Student: The target is an ArsR/SmtB family transcription factor from Gulosibacter: MSNSPALPSPARRGSGFAWPGRVGDEAISADAAAALADALAIVADTARIRILSLLASHDPRPMTVTELTEALGCSQATVSHHLKLLVAAEVVTVERAGNWRLYRPDADALGRLIASVSTHD

The starting minibinder is: SRLIFYVAKLLQIIRNSDFSEEKKESMHEALYYLIKLYIKKNGISDEEAEEVLKFTEENYDWVVGN

Here is the predicted structure of the unmutated complex.
């Protein structure tokens, strides 16, 4: 019963939406759909969205936990916890540079979600 | 292929999930932000970016079940 929404500007051409109906549109399994929804739900938190916004505005310069803590006004333990969740959800990357952990937004996060729902050419 | 097709699939996944309406609202916001990040880093044309973001916004009520 999902009459999917029409593509953008539904009245753009007046023609009915043709959902991309490529043969071999392997329907994403229920388990994979649930996993994708769960991953997105991890990101769906006010503090975590703010962290992503800060990282994006600083990109290509990474940020440390200390810098994020100062910007957010939360405890460092709280920010570190959020970062662990975002890294596990693969929407943030972390690398070490000496004694520092440097965090960046993972600009390919949406691309990976897209790959899991796409059909191959 | 077109980014908008895949965004539509992701919106449908949110809608069909077992999460509450309130959580689906937050998931929609998170997806919207991830789209903006993707657009910034992947050289998406201004025209396609506007289409995708507008499509995502226009389908908010459908996604969250209102």
């Amino acid at each position: 019963m999902s009459n999917s929404p029409a593509l953008p500007s539904p009245a753009r051409r007046g023609s009915g939406f043709a959902w991309p109906g490529r043969v071999g549109d392997e329907a994403i399994s229920a388990d994979a759909a649930a996993a994708l929804a769960d991953a997105l739900a991890i990101v769906a938190d006010t503090a975590r969205i703010r962290i992503l916004s800060l990282l994006a505005s600083h990109d290509p310069r990474p940020m440390t936990v200390t810098e994020l803590t100062e910007a957010l006004g939360c405890s460092q333990a709280t920010v570190s916890h959020h970062l662990k969740l975002l890294v596990a959800a693969e929407v943030v990357t972390v690398e070490r540079a000496g004694n520092w952990r440097l965090y960046r937004p993972d600009a390919d996060a949406l691309g990976r979600l897209i790959a899991s729902v796409s059909t191959h050419d | 292929s077109r980014l908008i097709f895949y965004v539509a699939k992701l919106l449908q996944i949110i809608r069909n999930s077992d999460f509450s309406e309130e959580k689906k609202e937050s998931m929609h916001e998170a997806l919207y932000y991830l789209i903006k990040l993707y657009i910034k880093k992947n050289g998406i044309s201004d025209e396609e970016a506007e289409e995708v973001l507008k499509f995502t916004e226009e389908n908010y009520d459908w996604v969250v079940g209102n």

All structures and binding changes here are computed predictions, unconfirmed by measurement.

Take L10H/Q12Y. In the binder's first helix, Leu10 rests on target Leu113 and Gln12 grazes target Trp19. Should the pair go into affinity maturation?

Tutor: No; it is predicted to undermine binding severely, and no reliable pose emerges. Polar histidine may suit that greasy spot poorly, though Tyr12 could share the blame.

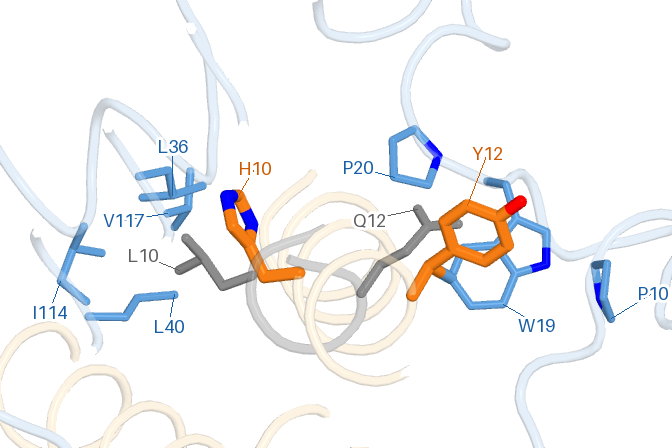
L10H/Q12Y near target Trp19, Leu36 and Ile114, with old side chains gray, new ones orange and target residues blue. Only one of the repeated predictions is pictured each time, with dashes for its possible hydrogen bonds; the description keeps to bonds found in a majority of the models.

Student: In L37D/F55Y, the binder's second-helix Leu37 meets target Pro105, and third-helix Phe55 meets target Leu7 and Pro8. Tighter or looser?

Tutor: Much looser, by prediction, with no dependable pose. Burying aspartate's charge against proline would be costly, but its effect can't be separated from tyrosine's.

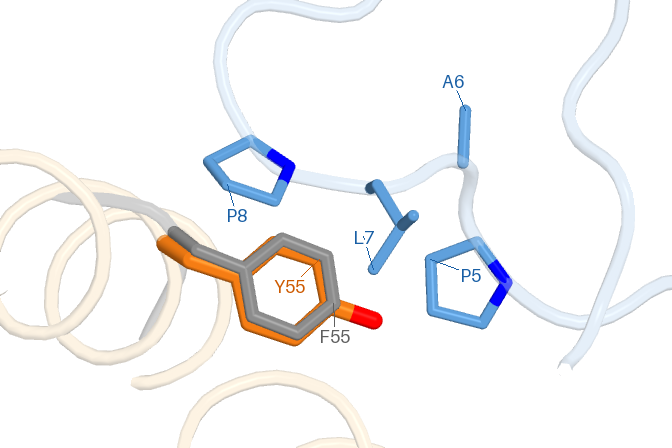
F55Y overlaid on the incumbent's pose, near target Leu7 and Pro8.

Student: Does the binder do better with A30Q/F55Y? Its second-helix Ala30 sits against target Val43 and Ala44.

Tutor: No, worse in the prediction, and the pose is uncertain. Glutamine may crowd a snug site, although F55Y, common to both pairs, could also be responsible.

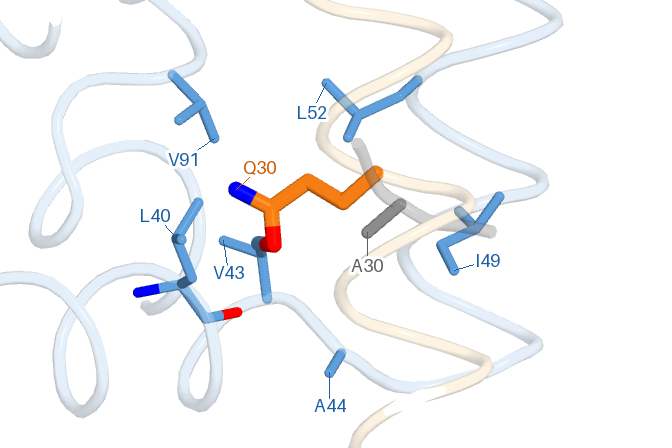
A30Q near target Val43, Ala44 and Ile49.

Student: Is Q12E/E29R worth taking into maturation? The binder's Gln12 skims target Trp19, and its Glu29 lies on target Ile49.

Tutor: Optional; predicted binding hardly moves, so the starting design remains the incumbent. Glu12 settles on Trp19 and Arg29 keeps Ile49, while contacts with target Asp38 and Leu40 slip elsewhere. Both new charges can probably stay in water.

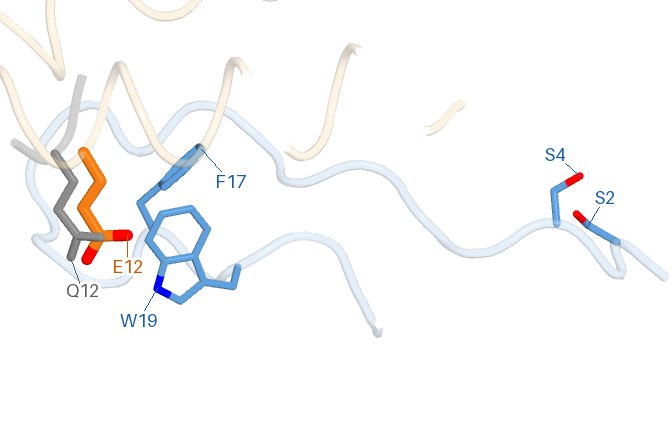
Q12E beside target Phe17 and Trp19.

Student: Tighter or looser after F5M/K23Y? Binder Phe5 covers target Trp19 and Pro20, while binder Lys23 hydrogen-bonds to the backbone of target Ala41 and Ala44.

Tutor: Looser, as modelled, without a trustworthy pose. Tyrosine is unlikely to reproduce lysine's bonds, and methionine lacks phenylalanine's flat face; either could matter.

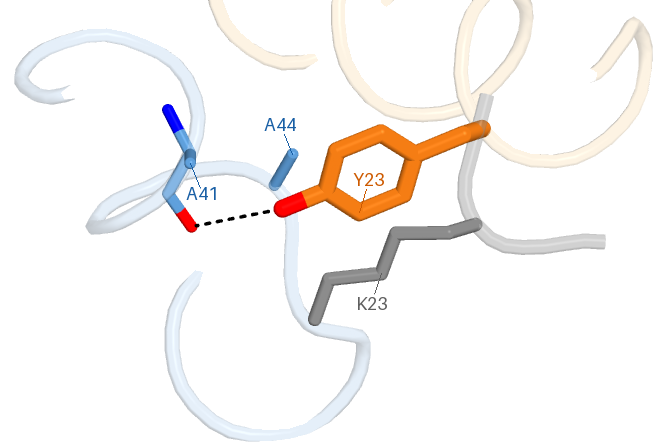
K23Y beside target Ala41 and Ala44.

Student: Does S26L/N42A improve binding? The binder's second-helix Ser26 touches target Ala44, and its loop residue Asn42 brushes target Ala107.

Tutor: Yes, it is predicted to bind far better and becomes the incumbent. Leu26 keeps Ala44 and reaches target Ile49, while Ala42 makes no lasting contact. Covering more nonpolar surface is the likely benefit, though neither mutation appears alone.

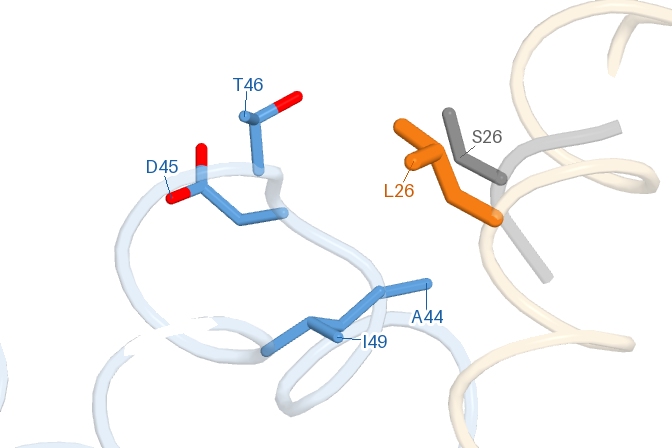
S26L near target Ala44 and Ile49.

Student: Should A8G/M27L go forward? Binder Ala8 now has no steady contact, while binder Met27 spans target Ala37, Leu40, Ala41 and Ala44.

Tutor: No; computed binding falls sharply. Leu27 keeps only Leu40 and Ala44, Gly8 grazes target Phe17 and Trp19, and the binder shifts, its Ile13 leaving target Ala33 and Ala37. Branched leucine may lack methionine's reach, and glycine may loosen the first helix.

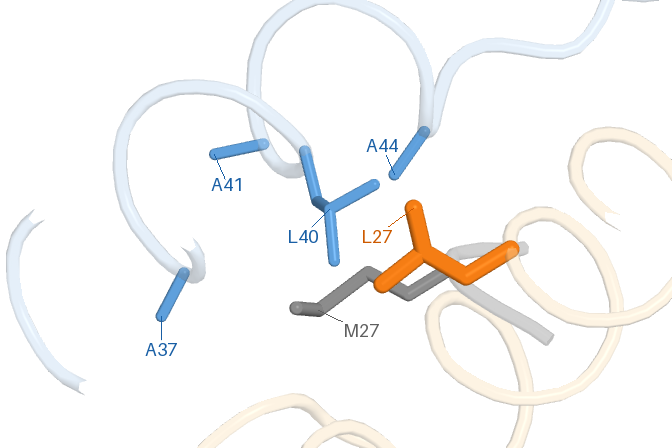
M27L among target Ala37, Leu40, Ala41 and Ala44.

Student: Consider Y6D/Y33L. Binder Tyr6 contacts target Ile114, Val117 and Ser118 and hydrogen-bonds to target Asp121; binder Tyr33 lies on target Ile49 and Ser53. Tighter or looser?

Tutor: Tighter, the prediction says, making this the incumbent. Asp6 retains just Ile114, while Leu33 meets target Leu52 and Ser53, and binder Trp62 gains target Pro10. Leucine may fit better, but the contacts don't readily explain a gain alongside Tyr6's losses.

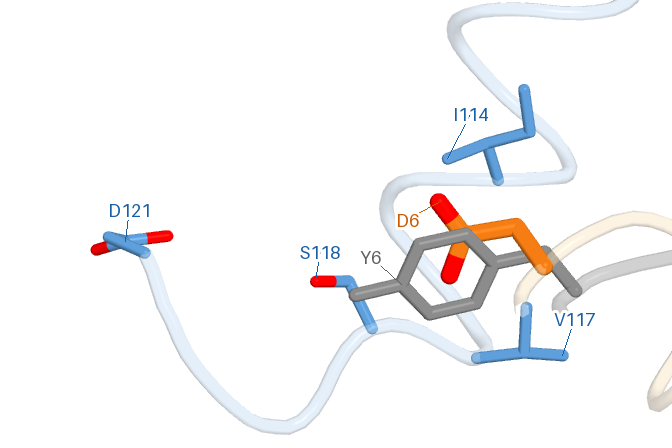
Y6D near target Ile114, Val117, Ser118 and Asp121.

Student: Is binding better with I13V/K23P? Binder Ile13 nestles against target Ala33, Leu36 and Ala37, and binder Lys23 still makes its backbone bonds.

Tutor: No, it is expected to be worse. Val13 keeps the same partners, but Pro23 loses the bonds and only skims target Ala44. That loss is the likelier cause, and proline may also strain the second helix.

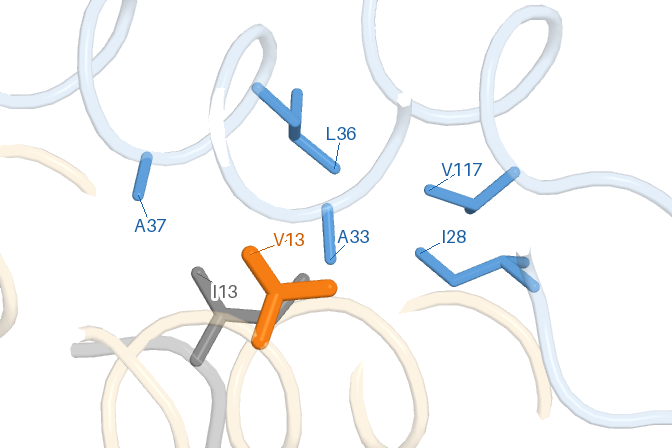
I13V near target Ala33, Leu36 and Ala37.

Student: Does L3V/F19M belong in maturation? Binder Leu3 brushes target Leu110 and Ile114, and Phe19, in the binder's first loop, rests on target Ala37 and Ala41.

Tutor: No; it seems to weaken predicted binding. Val3 just grazes Ile114, and Met19 only skims those alanines and target Asp38. A broad ring probably covers this shallow helical surface better.

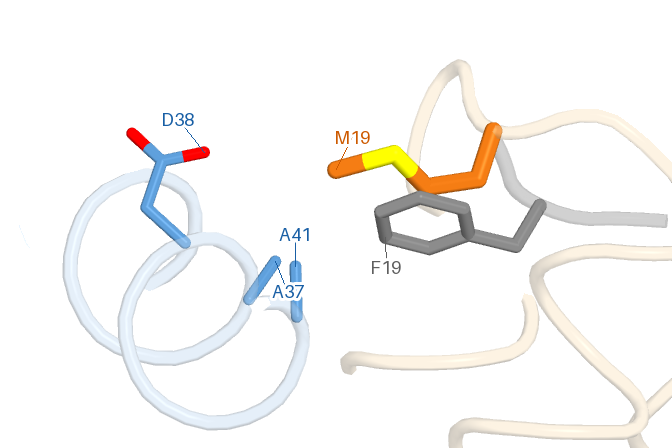
F19M beside target Ala37, Asp38 and Ala41.

Student: Tighter or looser with K23I/L31R? Binder Lys23 holds the target backbone, and binder Leu31 lightly touches target Leu40 and Leu110.

Tutor: Far looser in the model, with no convincing pose. Isoleucine's side chain cannot hydrogen-bond, and arginine would bring charge among leucines, possibly disturbing the binder's own core too.

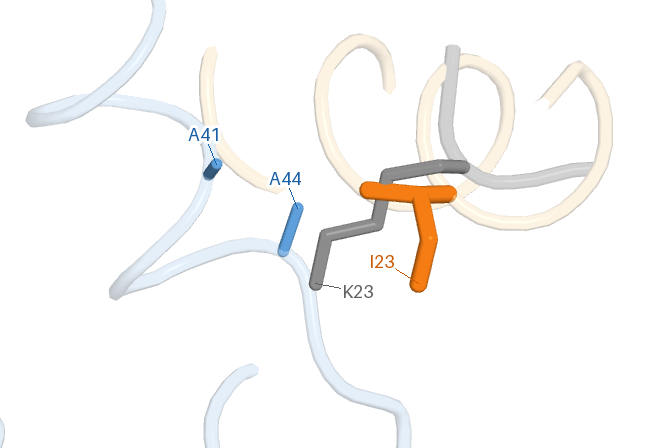
K23I overlaid on the incumbent's pose, beside target Ala41 and Ala44.

Student: Does L10M/E58A help? Binder Leu10 leans on target Leu113, and third-helix Glu58 has no stable target partner.

Tutor: No, predicted binding is about the same, and the incumbent stays. Met10 reaches target Leu36, Leu110 and Ile114, and Ala58 remains clear, but binder Lys9 loses its backbone bond to target Val117. Gains and losses may cancel.

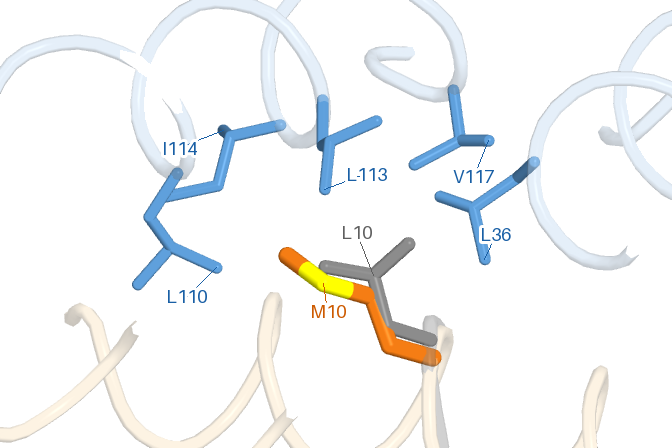
L10M among target Leu36, Leu110, Leu113 and Ile114.

Student: Should F5L/R15N enter maturation? Binder Phe5 now lies on target Pro20 and Arg22, while binder Arg15 makes no steady contact.

Tutor: No; modelled binding declines. Leu5 moves to target Val23, Asn15 grazes target Arg12, and binder Glu29 leaves target Ile49. Losing the ring may matter, as with F5M, though neither case isolates it.

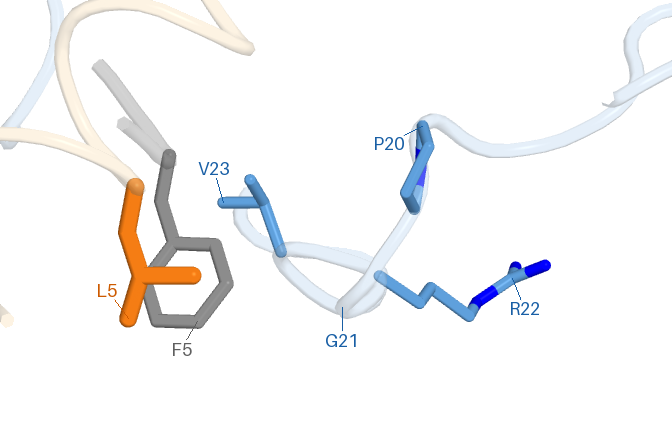
F5L near target Pro20, Arg22 and Val23.

Student: In F19Y/L37I, binder Phe19 starts on target Ala37 and Ala41, and binder Leu37 on target Leu52, Ala56 and Pro105. Tighter or looser?

Tutor: Predicted tighter, so this becomes the incumbent. Tyr19 keeps both alanines and hydrogen-bonds to target Asp38; Ile37 keeps its partners and adds target Ala107. Binder Lys41 switches its salt bridge from target Asp108 to Asp59. Both mutations extend existing packing, so either may help.

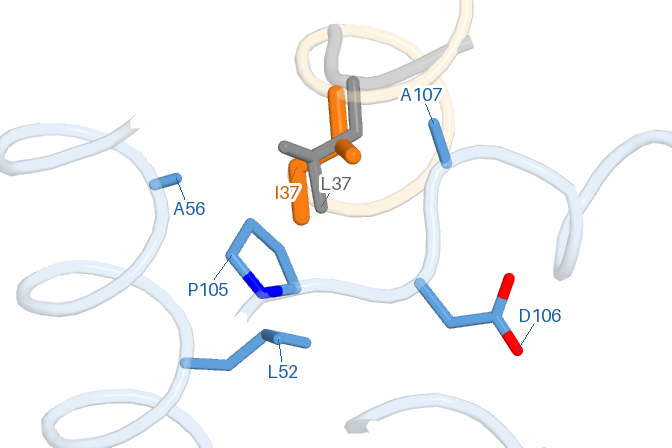
L37I among target Leu52, Ala56, Pro105 and Ala107.

Student: Does the binder fare better with L31M/D61R? Its Leu31 skims target Leu40 and Leu110, and its third-helix Asp61 has no regular partner.

Tutor: No, worse by prediction. Met31 grazes only Leu40, and Arg61 finds no partner either. Such small contact changes explain little; perhaps leucine supports the binder's fold.

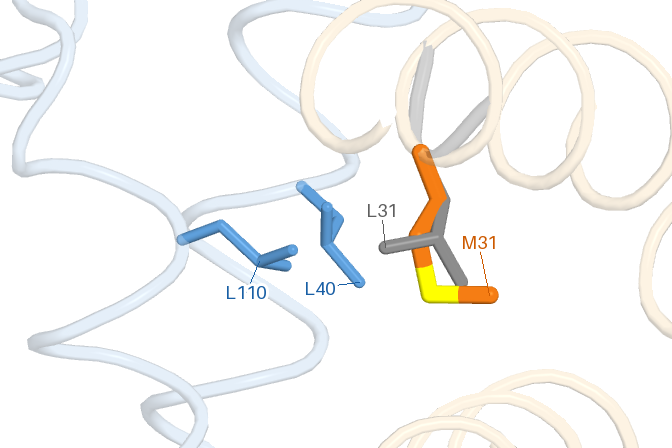
L31M near target Leu40 and Leu110.

Student: Should E57K/E58D go into maturation? Neither glutamate, both in the binder's third helix, steadily touches the target.

Tutor: Optional; binding is predicted to be essentially unchanged, so the incumbent stands. Neither replacement gains a lasting contact, and both probably face solvent.

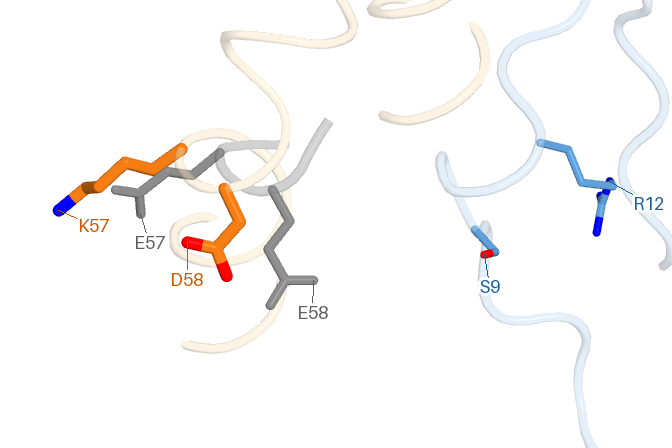
E57K/E58D with target Ser9 and Arg12.

Student: Which design is best overall, and what does this target want?

Tutor: The best carries S26L/N42A, Y6D/Y33L and F19Y/L37I, and is predicted to bind far better than the start: SRLIFDVAKLLQIIRNSDYSEEKKELMHEALYLLIKIYIKKAGISDEEAEEVLKFTEENYDWVVGN

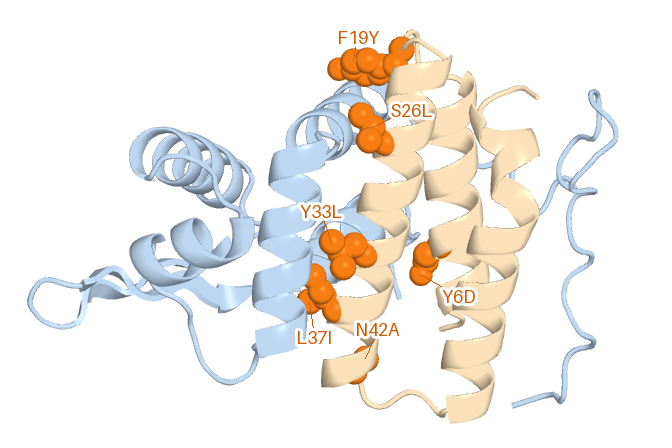
The final complex, with the target pale blue, the binder pale orange and side chains that differ from the start as orange spheres.

Tutor: The predictions favor a largely nonpolar face across the binder's first two helices. Leu10, Ile13 and Ile14 cover target Leu113, Leu36 and Leu40. Leu26, flexible Met27 and small Ala30 fit around target Ala44 and Ile49, while Leu33 and Ile37 cover target Leu52. Leu34 meets target Val91, and Ile35 and Tyr38 meet target Leu110.

Around that face, they favor well-placed polar groups: the binder's Tyr19 bonding to target Asp38, its Lys9, Lys23 and Lys40 bonding to target backbone, and its Lys41 pairing with target Asp59.

They disfavor polar or charged residues at binder positions 10, 30, 31 and 37, replacing Lys23 or Met27, and losing the rings at 5 and 19, whereas positions 29, 57 and 58 look tolerant. Because the mutations all come in pairs, each single-position preference remains an inference.